Scientist: A tryptophan on a strand of the target sits at the heart of this site, between a loop arginine and a helical patch. The target is an arsenical resistance operon repressor from Actinomycetes, and the binder is a nanobody.

Target sequence: MSAIAREQSTEGTQAMASGQECCSLSAGPLSSADAERSASMFKALGDPMRLRLLSHVAAQGCESVCACDLTEPLGISQPTVSHHMKRLVEAGLIVREQRGRWAHYSVVPEAFARLRQVLDLR

Starting binder: EVQLVESGGGLVQPGRSLTLSCAASGFAFKRYSMGWYRQAPGKQRELVAAVKSGMTEYADSVKGRFTISRDNAKNSIYLQMNSLRPEDTALYYCAREDEYYDYDNIVWGQGTQVTVSS

A model of the two together, with the target as the first chain:
Amino acid sequence: MSAIAREQSTEGTQAMASGQECCSLSAGPLSSADAERSASMFKALGDPMRLRLLSHVAAQGCESVCACDLTEPLGISQPTVSHHMKRLVEAGLIVREQRGRWAHYSVVPEAFARLRQVLDLR
Amino acid sequence: EVQLVESGGGLVQPGRSLTLSCAASGFAFKRYSMGWYRQAPGKQRELVAAVKSGMTEYADSVKGRFTISRDNAKNSIYLQMNSLRPEDTALYYCAREDEYYDYDNIVWGQGTQVTVSS
Repeated sequence: MSAIAREQSTEGTQAMASGQECCSLSAGPLSSADAERSASMFKALGDPMRLRLLSHVAAQGCESVCACDLTEPLGISQPTVSHHMKRLVEAGLIVREQRGRWAHYSVVPEAFARLRQVLDLR
Repeated sequence: EVQLVESGGGLVQPGRSLTLSCAASGFAFKRYSMGWYRQAPGKQRELVAAVKSGMTEYADSVKGRFTISRDNAKNSIYLQMNSLRPEDTALYYCAREDEYYDYDNIVWGQGTQVTVSS
């Protein structure tokens, strides 16, 4: 611990007891660009209704979900569904496909993988 | 086997109301987008209103005056038509829309005539 105390002083914020008491990010600090991209996605998810809407779409795996099936289970209006889904699409979390007169949505798996990677503590 | 039977058409004066009904049979009604279309003499058949699950769509010309509704227990759709105008005069068709929204695969009823004149 002798000269290591000097190294610990250099790394003073990291001097932790041994064992399973601390974790670190697997990928290290985010770049400025990665932080901006990820923040955009997190801002879109920062609403309880949008999280619920996303969960209903994601529950279908690779299958798309008709916007028409999102109103009743969530007790929200058609314009409210459209508003929230637009925010999720603009953030790149879901894609919208017009099928005739009704919009359908599916998840963007790569966006989910990025979000998991950003928060991956090991 | 698939049947769509419209009723409720007639002759009415401008400003009055009518309710059209469509009884459906022979298919899994709840799964399908259903709609009302109309065709005036010399014109193409055009959408009036459509409904699927909890969502509706209206033609701009009828928005605010017409209301589509759906009763899955009775396998029926309805069109409440308020503030009728002479330009609403047409043959009104009940339609079961295609799952892939191909116009050529729409199933049509026989139609019910609505005539609005003084």

How do they meet?

Colleague: With each chain numbered sequentially, not by an antibody scheme, target W102 touches binder S33, K52, M55 and Y101. Target R101 forms salt bridges with binder E57 and E97, while the binder's CDR2 lies against the helical patch around target C68. Every structure here, and every gain, loss or tie, is computed rather than measured.

Scientist: Each design builds on the best so far, the incumbent. What does M55->F do in CDR2?

Colleague: It gives a predicted loss. Binder M55 nestles among target A67, C68, T71, Q78, V81 and W102, whereas the phenylalanine design has no reliable placement. In this background, a flexible chain may settle into that largely nonpolar pocket more easily than a ring.

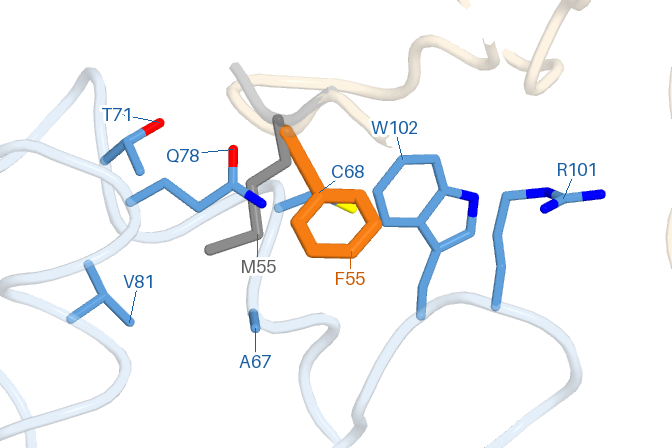
M55->F overlaid on the earlier pose, with the old side chain gray, the new one orange and target residues including C68, V81 and W102 blue. Only one of the repeated predictions is pictured each time, with dashes for its possible hydrogen bonds; the discussion ignores those that don't recur across predictions.

Scientist: And V51->W, also in CDR2?

Colleague: That scores below the incumbent. Binder V51 only grazes target W102, and the mutant's position is uncertain. With so little direct contact to lose, the bulky indole perhaps disturbs the binder's own packing.

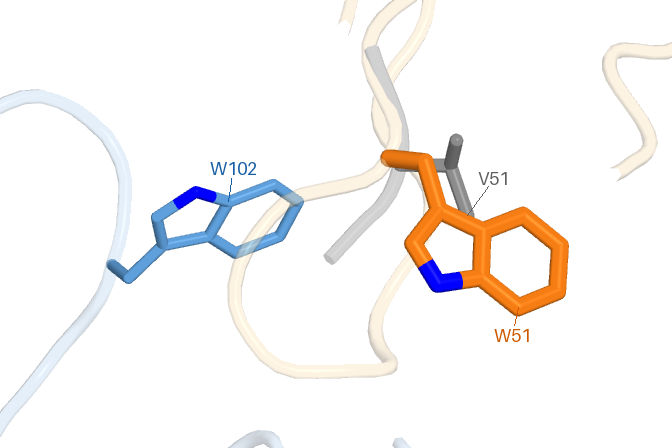
V51->W laid onto the earlier pose, beside target W102.

Scientist: What about M55->Y?

Colleague: It is predicted to weaken binding. No dependable arrangement replaces methionine's fit between the target's helical patch and W102. Tyrosine brings a hydroxyl, which may be costly to bury there without a hydrogen-bond partner.

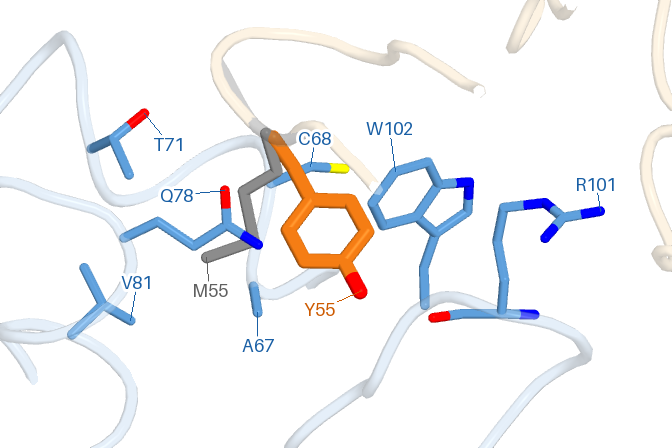
M55->Y on the earlier pose, with target A67, C68, T71, Q78, V81 and W102.

Scientist: How does K52->L fare in the same loop?

Colleague: It is a predicted loss. Binder K52 rests against target C66, C68 and W102, and the leucine design cannot be placed with confidence. Lysine has a long hydrocarbon stem, and a shorter, branched side chain may not reproduce its reach.

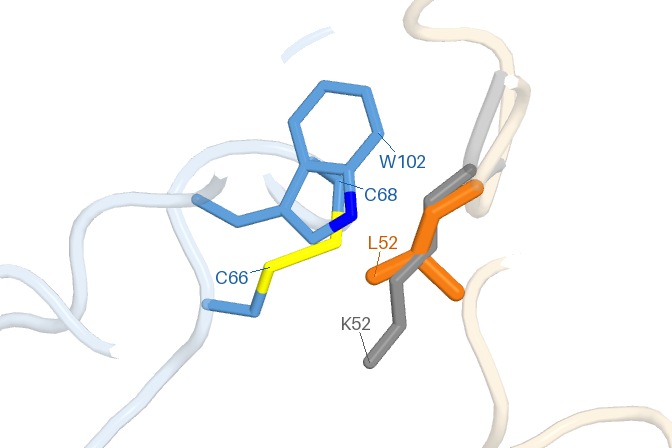
K52->L with target C66, C68 and W102.

Scientist: Over in CDR3, what comes of Y101->F?

Colleague: A predicted gain, so this becomes the incumbent. Binder Y101 touches target R99, G100 and W102, while F101 keeps only G100. The contacts don't explain the gain, though dropping the hydroxyl might make the ring easier to take out of water.

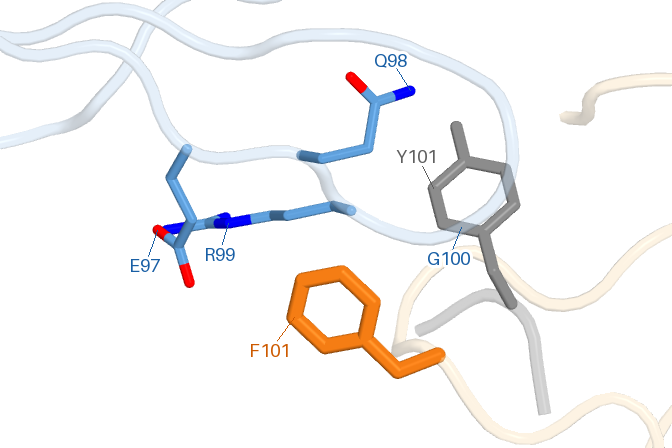
Y101->F, with the old binder laid onto the new pose, near target Q98, R99 and G100.

Scientist: From there, what about T56->L + F101->Q?

Colleague: The pair scores far below the incumbent. Beforehand, binder T56 has a backbone hydrogen bond to target Q78, and binder F101 covers target G100; afterward, the geometry is unresolved. Polar glutamine may cover that loop poorly, but either mutation could be responsible.

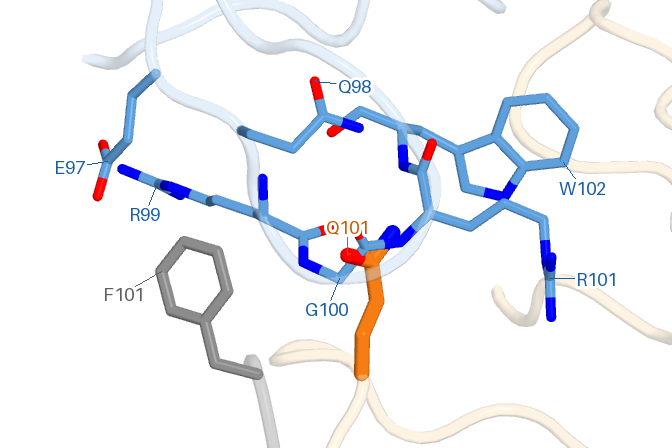
F101->Q on the earlier pose, with target R99, G100, R101 and W102.

Scientist: And A50->D + K52->F, both in CDR2?

Colleague: They bring a large predicted loss. In the incumbent, binder A50 sits against target R101, and binder K52 against target C66, C68 and W102. The mutant yields no trustworthy complex. Aspartate could in principle pair with arginine, but there may be too little room for it, or for the ring at 52. Their effects can't be separated.

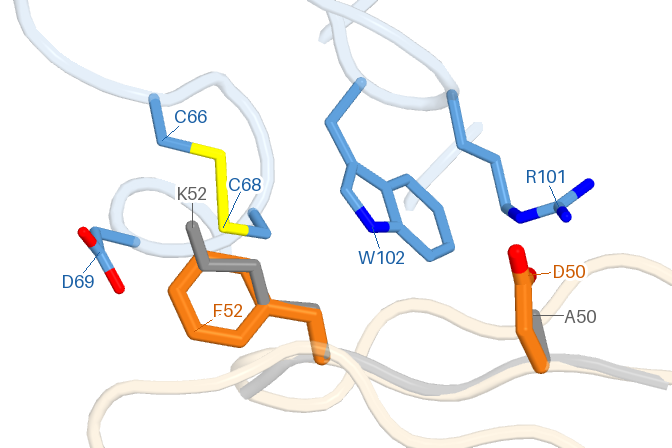
A50->D + K52->F on the earlier pose, with target C66, C68, R101 and W102.

Scientist: What does F101->L do?

Colleague: It is predicted to strengthen binding, and it is carried forward. Binder L101 keeps the contact with target G100 and adds one with target R101. Glycine leaves the backbone exposed, and a compact nonpolar side chain may follow that surface more closely than a flat ring.

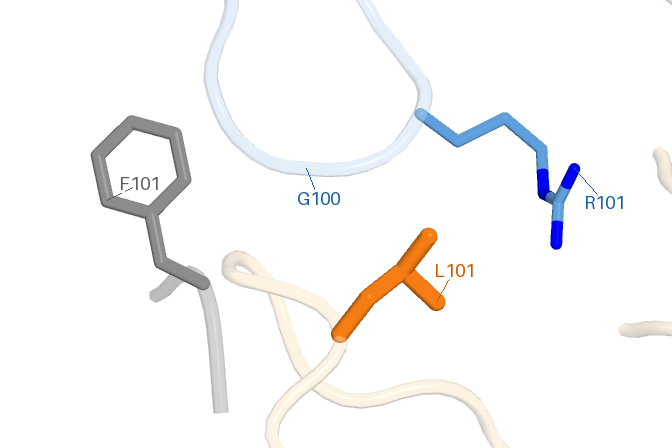
F101->L, with the old binder on the new pose, beside target G100 and R101.

Scientist: How about T56->Y in CDR2?

Colleague: It scores about level, so the incumbent keeps T56. Either residue makes the backbone hydrogen bond to target Q78. That suggests the main chain does the work here, leaving some freedom in the side chain.

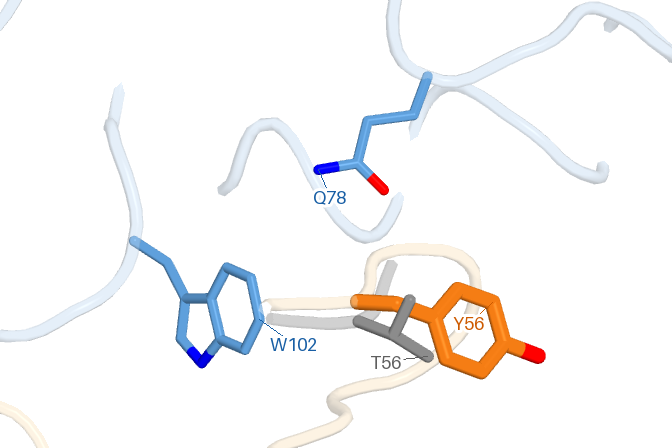
T56->Y with target Q78 and W102.

Scientist: And K52->G?

Colleague: Binding is predicted to weaken sharply. In this incumbent, binder K52 leans on target C68 and W102, and the glycine design has no well-defined placement. Glycine removes the side chain and frees the backbone, so it probably costs both packing and loop stability.

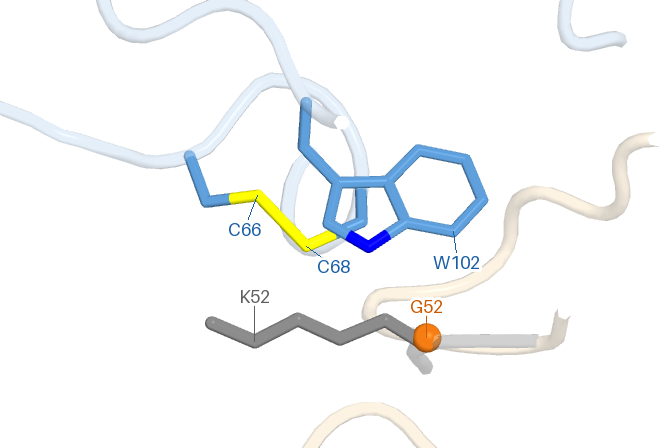
K52->G on the earlier pose, with target C66, C68 and W102.

Scientist: What happens with M55->I + L101->W?

Colleague: That design falls far below the incumbent. Binder M55 fills the helical pocket and L101 lies on target G100 and R101, but the replacements' contacts can't be assigned reliably. Isoleucine branches close to the backbone and tryptophan is much bigger than leucine, so either might be a poor fit.

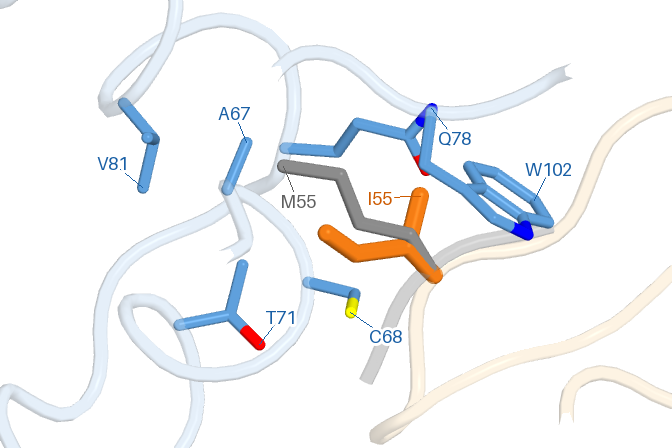
M55->I on the earlier pose, with target A67, C68, T71, Q78, V81 and W102.

Scientist: What about S53->Y in CDR2?

Colleague: It comes out as a predicted loss. Binder S53 touches target C68 and hydrogen-bonds to target D69. Tyrosine touches both but loses that bond, while binder G54 picks up a backbone hydrogen bond to target T71. The exchange seems unfavorable, perhaps because serine holds its hydroxyl at a better distance for the carboxylate.

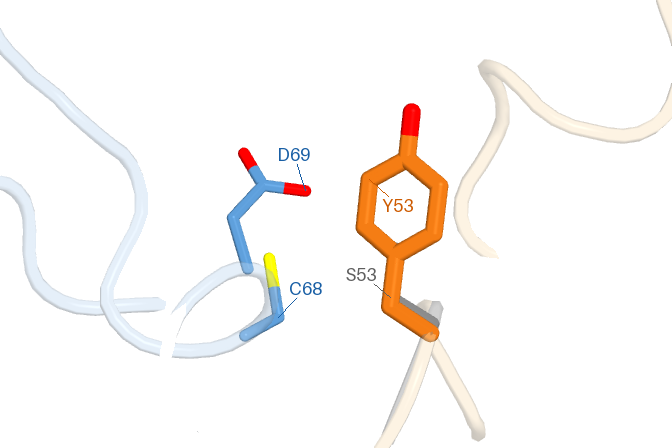
S53->Y with target C68 and D69.

Scientist: And Y100->F + L101->I in CDR3?

Colleague: Together they are predicted to weaken binding. Binder Y100 packs against target R99, whereas F100 only brushes target R99 and G100. Binder I101 just skims target G100, without leucine's contact to target R101. Binder E99 also loses its packing with target R99, although the bond from binder G54 to target T71 appears. CDR3 seems to sit more loosely, but neither mutation can be singled out.

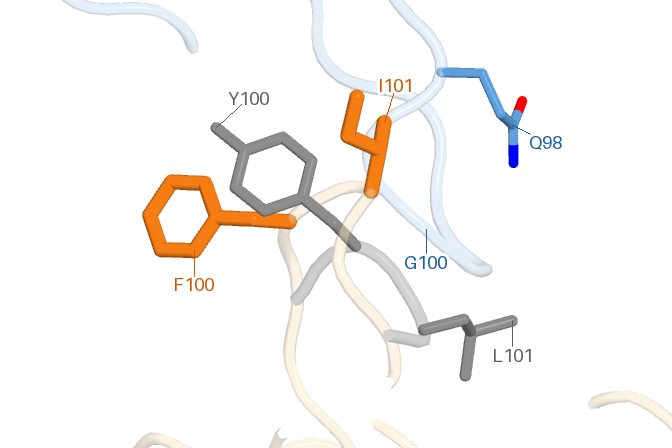
Y100->F + L101->I, with the old binder on the new pose, near target Q98 and G100.

Scientist: In CDR1, how does S33->P fare?

Colleague: The predicted loss is large. Binder S33 both packs against target W102 and hydrogen-bonds to it, while proline hardly reaches it. Packing between binder E99 and target R99 goes too. Proline has neither a hydroxyl nor a backbone NH and restricts the chain, which may explain the lost hold on the tryptophan.

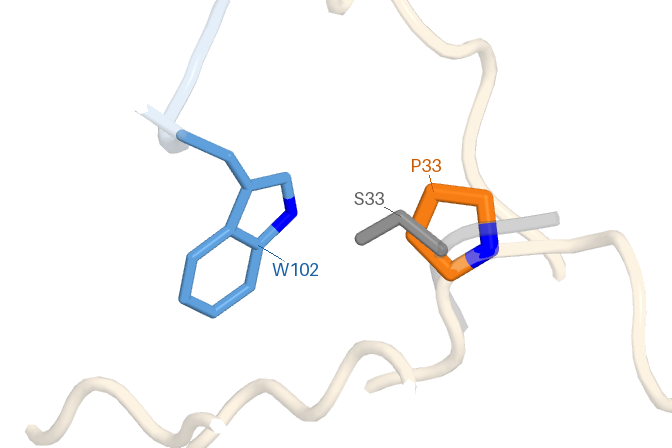
S33->P beside target W102.

Scientist: What comes of M55->F + Y103->E, in CDR2 and CDR3?

Colleague: The pair scores above the incumbent and replaces it. Binder F55 meets the same target residues as methionine: A67, C68, T71, Q78, V81 and W102. Binder A50 also gains contact with target W102. Neither tyrosine nor glutamate at binder position 103 touches the target consistently.

M55->F alone is a predicted loss in the starting design, so context appears to matter. The ring may suit the pocket once binder L101 or E103 is present, or E103 may help indirectly. Neither mutation can take the credit alone.

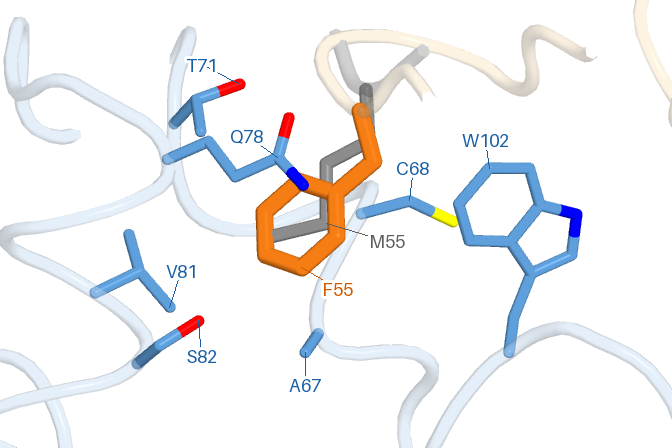
M55->F among target A67, C68, T71, Q78, V81, S82 and W102.

Scientist: With that pair in place, what does F55->Y do?

Colleague: It is predicted to weaken binding. Binder Y55 retains most of the pocket contacts but loses target V81. Since only a hydroxyl is added, the likely reason is that this nonpolar corner accommodates a polar tip poorly, which also fits M55->Y.

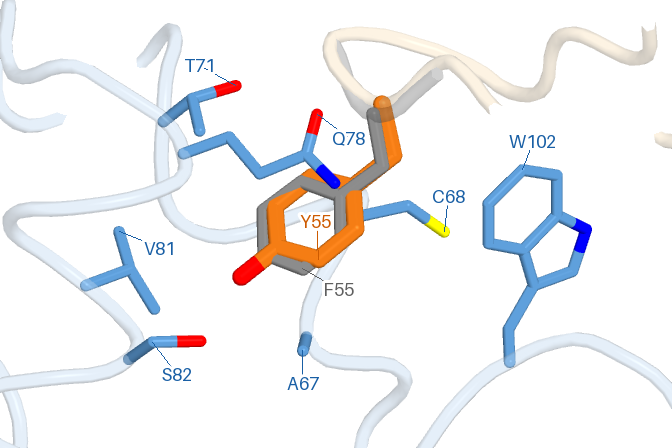
F55->Y among target A67, C68, T71, Q78, V81, S82 and W102.

Scientist: And E57->Y in CDR2?

Colleague: Predicted binding is essentially unchanged, and E57 stays. Both side chains lie against target R101 and W102. Tyrosine gives up the salt bridge to target R101, while binder K52 gains contact with target C66. Packing may make up for the lost charge pair.

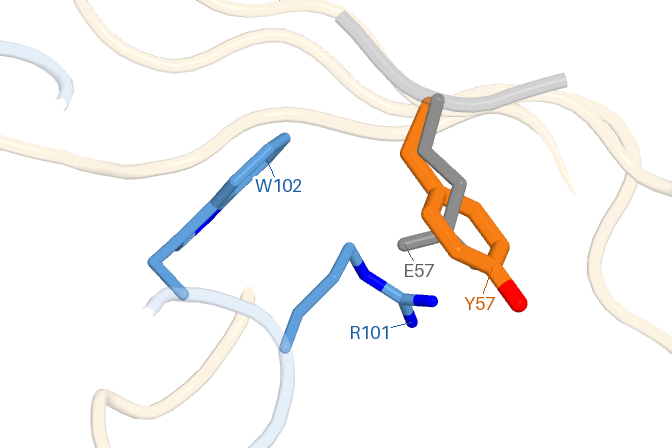
E57->Y with target R101 and W102.

Scientist: Which design is best overall?

Colleague: The one carrying M55->F + Y101->L + Y103->E relative to the start. It scores far above the starting design, and its modelled interface is moderately confident.

Final binder: EVQLVESGGGLVQPGRSLTLSCAASGFAFKRYSMGWYRQAPGKQRELVAAVKSGFTEYADSVKGRFTISRDNAKNSIYLQMNSLRPEDTALYYCAREDEYLDEDNIVWGQGTQVTVSS

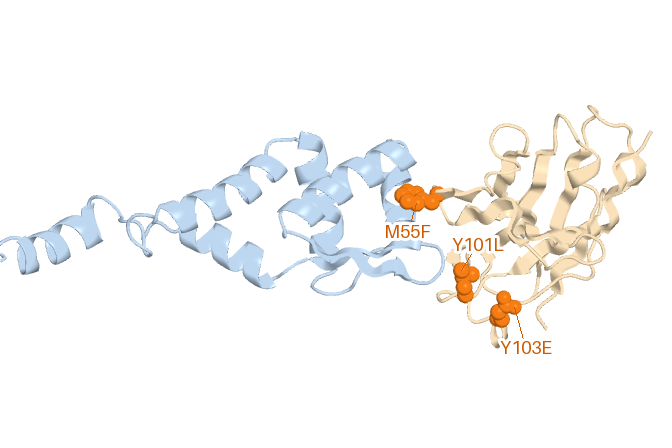
The whole final complex, with the target pale blue, the binder pale orange and the side chains that differ from the start as orange spheres.

Scientist: So what does this target want from a binder?

Colleague: The predictions favor surrounding target W102 with a small hydrogen-bonding serine at binder position 33, a long lysine at 52 and a nonpolar residue at 55 that also fills the helical pocket. That can be methionine or, alongside binder L101 and E103, phenylalanine. Binder S53 supplies a short polar link to target D69, while binder G54 and T56 make backbone hydrogen bonds to target C68 and Q78.

Over target G100 and R101, they favor leucine at binder position 101, ahead of phenylalanine and then tyrosine. In the best model, binder Y37, L47, A50, E57 and E97 also enclose target R101, and binder E99 and Y100 meet target R99, though most of these are not varied individually. Binder positions 56 and 57 both tolerate tyrosine.

On the binder, the predictions argue against proline at 33, tryptophan at 51, leucine or glycine at 52, and tyrosine at 53 or 55.